Biochemist: What is the target, and where is its site?

Structural biologist: It is a metal-sensitive transcriptional repressor, and the site lies along its helices. All structures and binding outcomes here are computed, not measured.

Biochemist: The target's sequence is MHGYDENKDAYLKRLRRVEGQVRGIERMVEDDSYCIDVLTQISAATRALQGVALALLEDHLRHCVADAISHRGADAEEKLQEATEAIKRLVKS

The 79-residue starting minibinder is GHPTLRELAERVRERFARRYRESGLSEAGIAEARSLQDGLIAMLLSLNEKSSDPEEDEEQFAIADRISDLLIEFFKRAQ

Modelled complex:
């Protein structure tokens, strides 16, 4: 995808950290950890993953703005529509 | 100290209000950009109710603020 190609390694690092968090949650459940502690860790993992989603959205929007500047509005409405739908999807998730 | 969750949300909303007054956007463009920003802020407020990490809160709201700036630029280019 155009919106994040130059930051791929950074995104993979962040996703691997979230993967580790999820594995930690799995171990907590296996070990019969207190329910509230498990829920707290699930919330932390969810927040970490949303941080990745926000960063991806920012990169996508930044590329859309750069494209709109380069093309002098020829694609601006289409790119705006794409950006709008991406934000709507993120907010609903 | 660290700003509260409410203070972070207010900062993003206030900065957007200043930027849109100076933007030259149509009323429809302003309303749409505000609606998208409000959705992002509501999402962040919901997440923070479940977990507390002030530095992560600041980082995520800073991203939302930068997204708000990009939205204003985007709507300006589309007009």
């Amino acid at each position: 995808m155009h919106g994040y190609d130059e930051n791929k390694d950074a995104y993979l690092k962040r996703l691997r950290r979230v993967e580790g968090q999820v594995r930690g949650i799995e171990r907590m459940v296996e070990d019969d950890s207190y329910c509230i502690d498990v829920l707290t860790q699930i919330s932390a993992a969810t927040r970490a993953l949303q941080g990745v989603a926000l960063a991806l959205l920012e990169d996508h929007l930044r590329h859309c703005v750069a494209d709109a500047i380069s093309h002098r509005g020829a694609d601006a409405e289409e790119k705006l529509q794409e950006a709008t739908e991406a934000i709507k999807r993120l907010v609903k998730s | 100290g660290h700003p509260t969750l409410r203070e972070l949300a207010e900062r993003v909303r206030e900065r957007f209000a200043r930027r849109y007054r100076e933007s030259g956007l149509s009323e429809a463009g302003i309303a749409e950009a505000r609606s998208l920003q409000d959705g992002l802020i509501a999402m962040l407020l919901s997440l923070n109710e479940k977990s507390s990490d002030p530095e992560e809160d600041e980082e995520q709201f800073a991203i939302a603020d930068r997204i708000s700036d990009l939205l204003i630029e985007f709507f300006k280019r589309a007009q």

That is our first reference, the best design so far. What about isoleucine in place of its Gly39 and tyrosine in place of Leu47?

Structural biologist: The start has no reliable pose, so its contacts are unknown. Predicted binding is weaker. This candidate's placement is also uncertain, leaving the cause open.

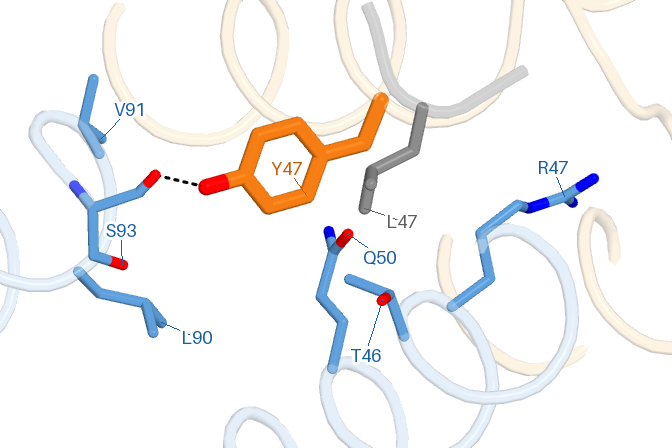
Tyrosine (orange) in place of Leu47 (gray), with target Thr46, Arg47 and Gln50 (blue). In every panel, a dashed line is a polar contact in that particular model; the discussion ignores those that don't recur across predictions.

Biochemist: Lysine in place of Leu36, tryptophan in place of Gln60 and histidine in place of Arg66?

Structural biologist: This scores below the reference, with no dependable pose to explain why.

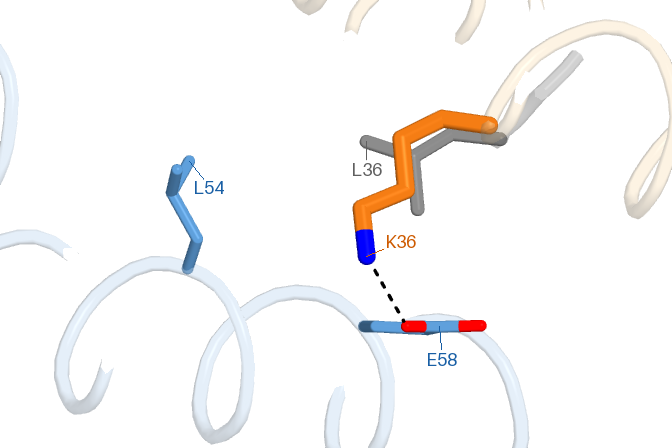
Lysine in place of Leu36, with target Leu54 and Glu58, the old binder overlaid on the new pose.

Biochemist: Phenylalanine in place of Met43, histidine in place of Lys50 and aspartate in place of Leu70?

Structural biologist: Predicted binding is about the same and the pose remains unsettled, so the reference stays.

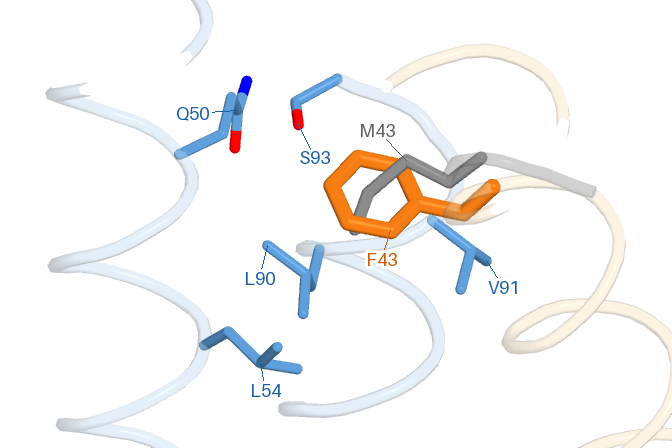
Phenylalanine in place of Met43, with target Gln50, Leu54 and Leu90.

Biochemist: Tyrosine in place of Leu70 and alanine in place of Phe74?

Structural biologist: It scores roughly level and is not kept. Tyr70 does lie against target Glu58, Leu61, Arg62 and Val65, hydrogen bonding to that arginine, while Ala74 grazes target Val65 and Leu80. A gain and a loss may cancel.

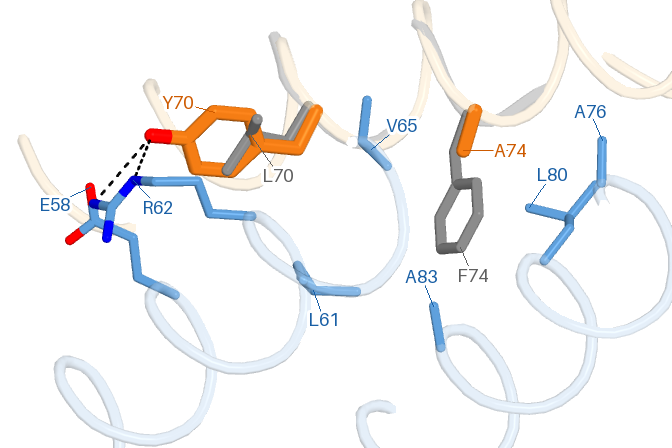
Tyrosine and alanine in place of Leu70 and Phe74, with target Arg62, Val65 and Leu80.

Biochemist: Aspartate in place of Phe75 and glycine in place of Arg77?

Structural biologist: The pair is predicted to impair binding. No trustworthy pose emerges, though both replacements generally suit helices poorly.

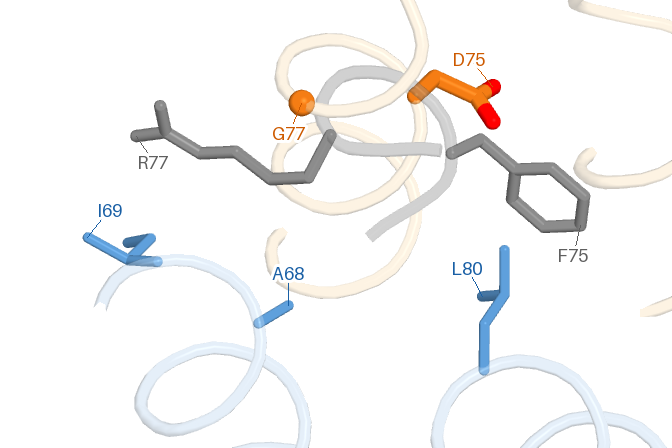
Aspartate and glycine in place of Phe75 and Arg77, with target Ala68, Ile69 and Leu80.

Biochemist: Lysine in place of Leu5, aspartate in place of Ser51 and alanine in place of Arg77?

Structural biologist: Predicted binding is far stronger, making this the reference. Asp51 makes a backbone hydrogen bond to target Arg47, Ala77 brushes target Ala68, and Lys5 has no consistent partner. Alanine may suit that nonpolar spot better than arginine, but no single mutation can take the credit.

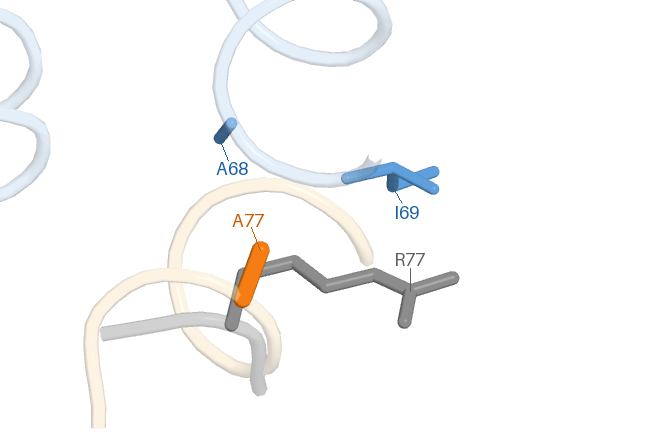
Alanine in place of Arg77, with target Ala68 and Ile69.

Biochemist: Arginine in place of Met43 and leucine in place of Ile67?

Structural biologist: Met43 rests on target Gln50, Leu54 and Leu90; Ile67 on target Leu57, Glu58 and Leu61. The candidate scores far below the reference. Leu67 keeps those partners, while Arg43 hydrogen bonds to the target's Gln50 and Ser93 backbone, probably a poor trade for hydrophobic packing.

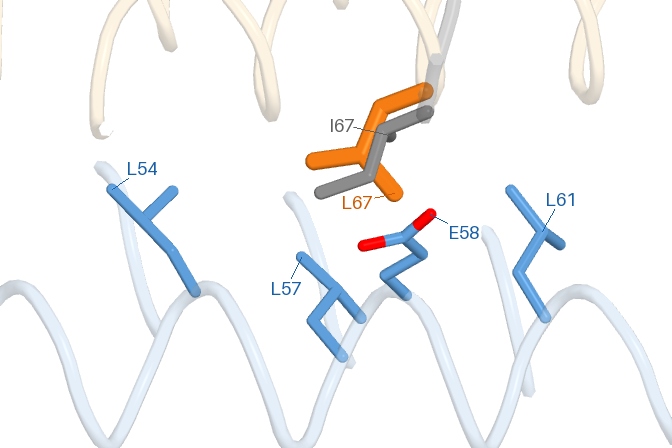
Leucine in place of Ile67, with target Leu57, Glu58 and Leu61.

Biochemist: Proline in place of Asn48 and threonine in place of Ile63?

Structural biologist: Asn48, in a loop, skims target Arg47; Ile63, in the third helix, meets target Leu54. These mutations are predicted to improve binding and join the reference. Both contacts persist and Thr63 adds target Glu58, although Glu56 loses its salt bridge to target Arg47. Proline may stiffen the loop, and threonine may suit a partly polar patch.

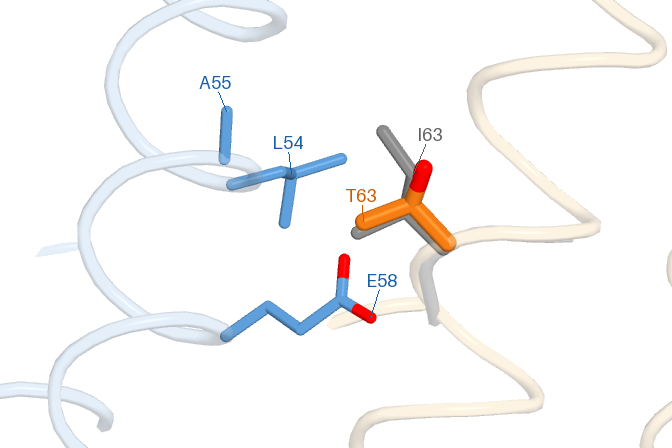
Threonine in place of Ile63, with target Leu54 and Glu58.

Biochemist: Arginine in place of Leu44, tryptophan in place of Thr63 and lysine in place of Arg66?

Structural biologist: Leu44 and Thr63 cover target Leu54, and Arg66 forms a salt bridge with target Glu58. Predicted binding is far weaker, and the pose becomes uncertain. Charge and bulk around that leucine may be responsible.

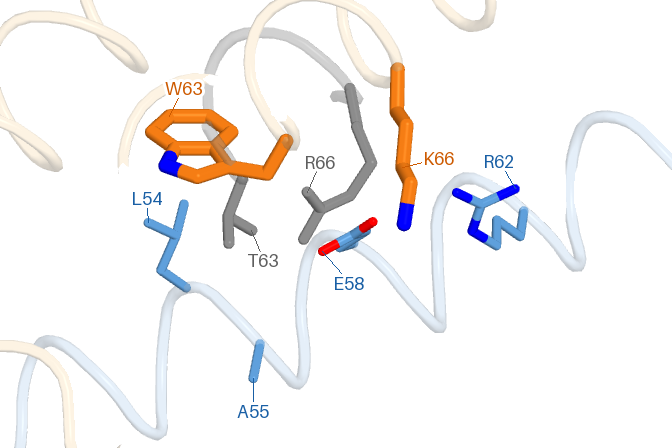
Tryptophan and lysine in place of Thr63 and Arg66, with target Leu54, Glu58 and Arg62.

Biochemist: Tyrosine in place of both Pro48 and Arg66?

Structural biologist: Pro48 lightly touches target Arg47, and Arg66 holds that salt bridge. This scores far below the reference, without a clear pose. Losing the charge pair or the loop's rigidity could matter.

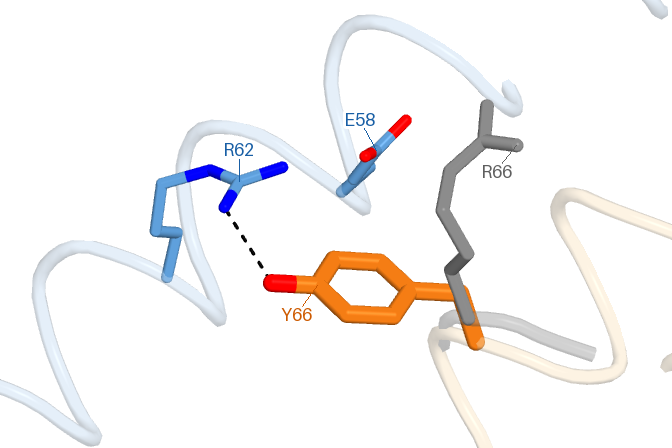
Tyrosine in place of Arg66, with target Glu58 and Arg62.

Biochemist: Valine in place of Leu47 and leucine in place of Ile67?

Structural biologist: Leu47 contacts target Ser43 and Arg47; Ile67 now meets target Leu54, Leu57 and Glu58. Predicted binding is weaker. Val47 loses the serine, Asp51 loses its hydrogen bond, and Leu67 exchanges target Leu54 for Leu61. Shape seems to matter alongside hydrophobicity.

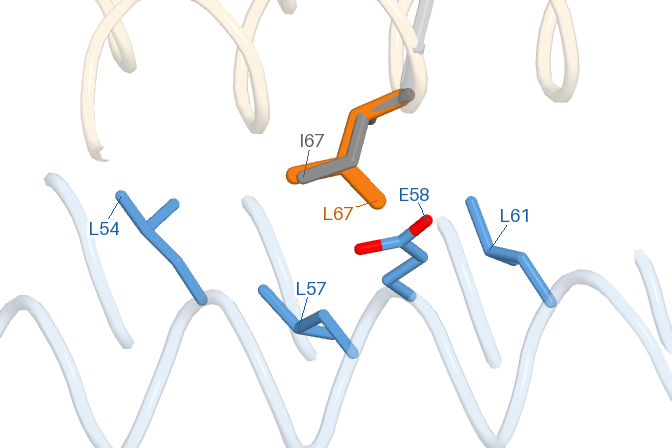
Leucine in place of Ile67, with target Leu54, Leu57 and Leu61.

Biochemist: Glutamine in place of Gly39 and lysine in place of Ala78?

Structural biologist: Gly39 just reaches target Val91, and Ala78 sits on target Ala76. The candidate scores below the reference. Both replacements make only glancing contacts, and Glu32 loses its salt bridge to target Lys88. Longer side chains may nudge the helices out of position.

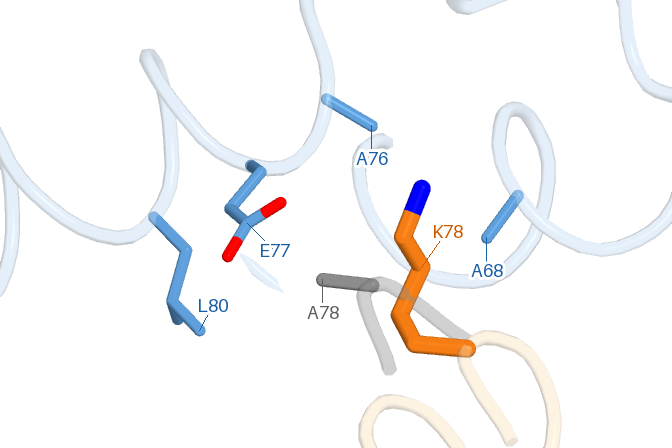
Lysine in place of Ala78, with target Ala68, Ala76 and Glu77.

Biochemist: Tyrosine in place of both Met43 and Glu56, and glutamate in place of Leu70?

Structural biologist: Met43 covers the patch around target Leu90, Glu56 meets target Arg47, and Leu70 spans target Glu58, Leu61 and Arg62. These mutations are predicted to impair binding severely. No reliable pose remains; disrupted hydrophobic packing is a plausible cause.

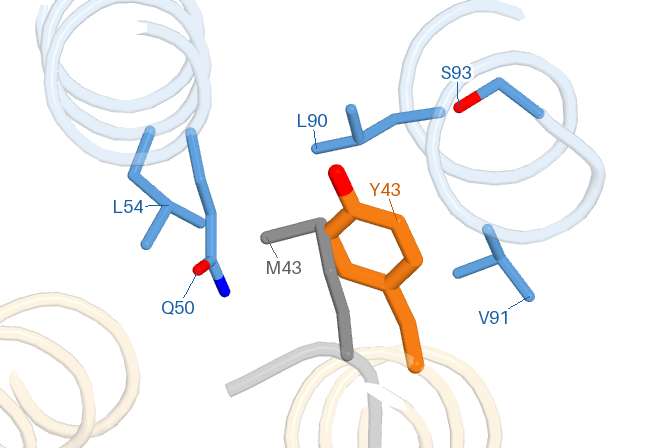
Tyrosine in place of Met43, with target Leu54, Leu90 and Val91.

Biochemist: Histidine in place of Glu32 and glutamate in place of Ala78?

Structural biologist: The originals engage target Lys88 and Ala76, respectively. Predicted binding is much weaker. His32 finds no steady partner, and Glu78 only skims the surface around target Glu77. The missing salt bridge and neighboring negative charges may both contribute.

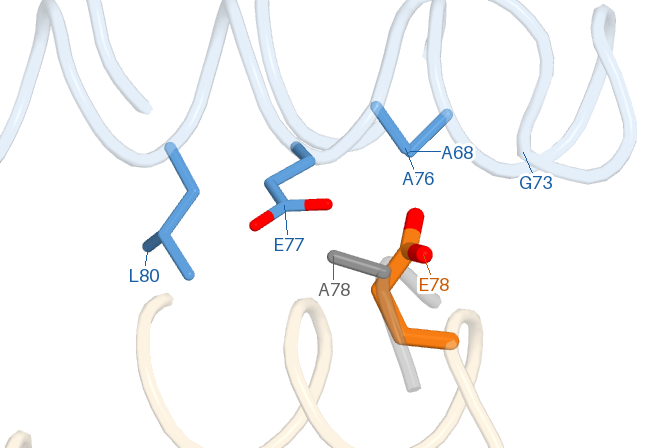
Glutamate in place of Ala78, with target Ala76 and Glu77.

Biochemist: Valine in place of Asp51, arginine in place of Leu70 and asparagine in place of Glu73?

Structural biologist: Asp51 bonds to target Arg47, Leu70 lies across target Leu61 and Arg62, and Glu73 meets target Val65. This scores far below the reference. Its pose is doubtful, so repulsion between Arg70 and target Arg62 is only a guess.

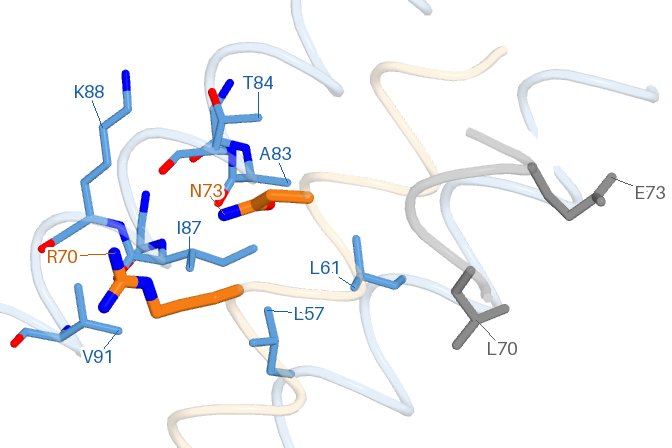
Arginine and asparagine in place of Leu70 and Glu73, overlaid on the earlier pose, with target Leu57, Leu61 and Ile87.

Biochemist: Asparagine in place of Gly39, valine in place of Leu40 and threonine in place of Ala77?

Structural biologist: Leu40 presses on target Ile87 and Val91; the other two make marginal contacts. Predicted binding is far weaker. Asn39 settles against target Val91 and Thr77 against target Ala68 and Ile69, but Val40 hardly reaches the surface. Gains at the edge apparently cannot replace central packing.

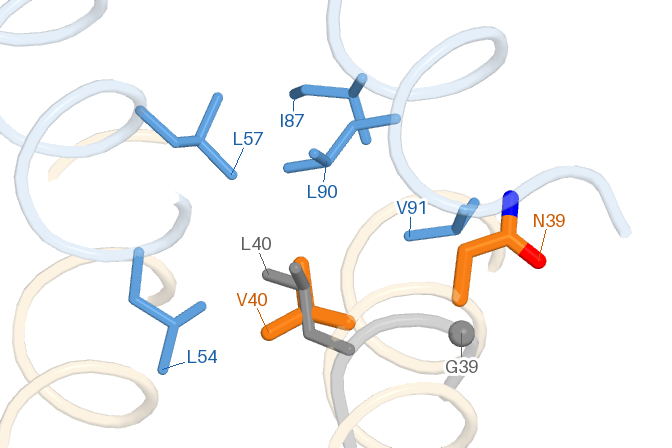
Asparagine and valine in place of Gly39 and Leu40, with target Ile87 and Val91.

Biochemist: Phenylalanine in place of both Leu36 and Glu56?

Structural biologist: Leu36 nestles against target Thr84, Ile87 and Lys88; Glu56 against target Arg47. The pair is predicted to impair binding greatly. Phe56 keeps its partner, Phe36 trades target Lys88 for Leu61, and Leu40 and Ile67 lose some packing. The rings may displace their neighbors.

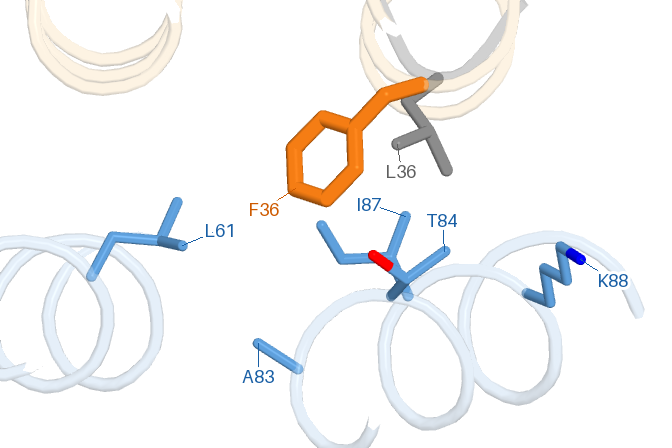
Phenylalanine in place of Leu36, with target Leu61, Thr84 and Ile87.

Biochemist: Leucine in place of Gly39 and serine in place of Gln60?

Structural biologist: Gly39 grazes target Val91; Gln60 touches target Leu54 and hydrogen bonds to the backbone of target Arg47. The candidate scores far below the reference. Leu39 contacts target Lys88 and Val91, but Glu32 loses its salt bridge. Ser60 lacks the hydrogen bond, presumably being too short.

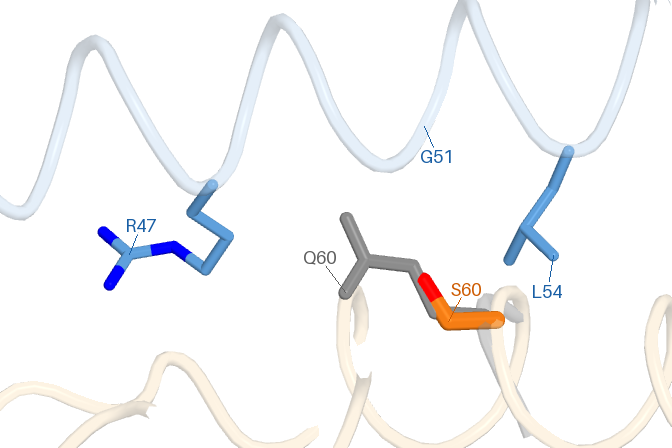
Serine in place of Gln60, with target Arg47, Gly51 and Leu54.

Biochemist: Glycine in place of Asp51 and valine in place of Ala64?

Structural biologist: Asp51 has its backbone bond to target Arg47, while Ala64 has no regular contact. Predicted binding is stronger, and this becomes the reference. Val64 reaches target Leu54. Gly51 merely brushes target Arg47, to which Pro48 now makes a backbone hydrogen bond. Fuller packing and a readjusted loop may both help.

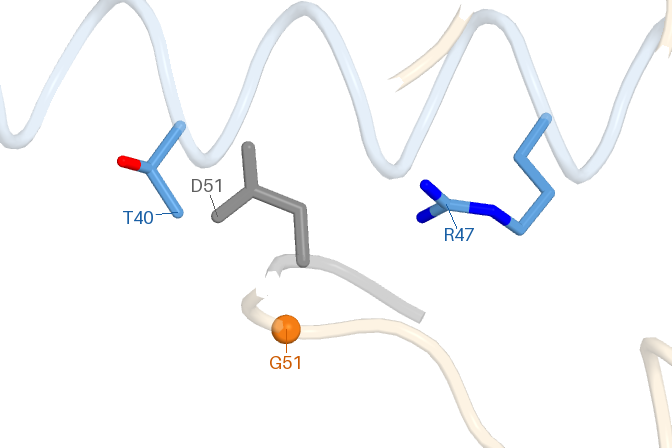
Glycine in place of Asp51, with target Thr40 and Arg47.

Biochemist: Which design is best overall?

Structural biologist: That one, with a confident modelled interface and far stronger predicted binding than the start. It carries Lys5, Pro48, Gly51, Thr63, Val64 and Ala77: GHPTKRELAERVRERFARRYRESGLSEAGIAEARSLQDGLIAMLLSLPEKGSDPEEDEEQFATVDRISDLLIEFFKAAQ

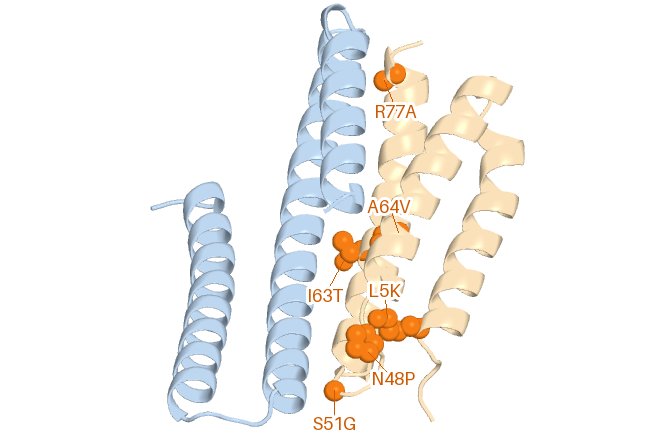
The final complex, target pale blue and binder pale orange, with side chains differing from the start as orange spheres.

Biochemist: So what does this target want from a binder?

Structural biologist: The predictions favor closely fitted hydrophobic side chains. Binder Leu36, Leu40, Met43, Leu44, Val64, Ile67, Leu70 and Leu71 cover the surface around target Leu54, Leu61, Ile87 and Val91, while binder Phe74 and Phe75 reach target Leu80. Around that core, they favor Gln60 bonding to the target backbone, Thr63 and positively charged Arg66 beside target Glu58, and a loop with Pro48 and Gly51 by target Arg47.

They also favor keeping binder positions 39, 77 and 78 small, and avoiding charge, extra rings or shortened side chains in the hydrophobic core. Because the mutations come in groups, each single-position preference remains an inference.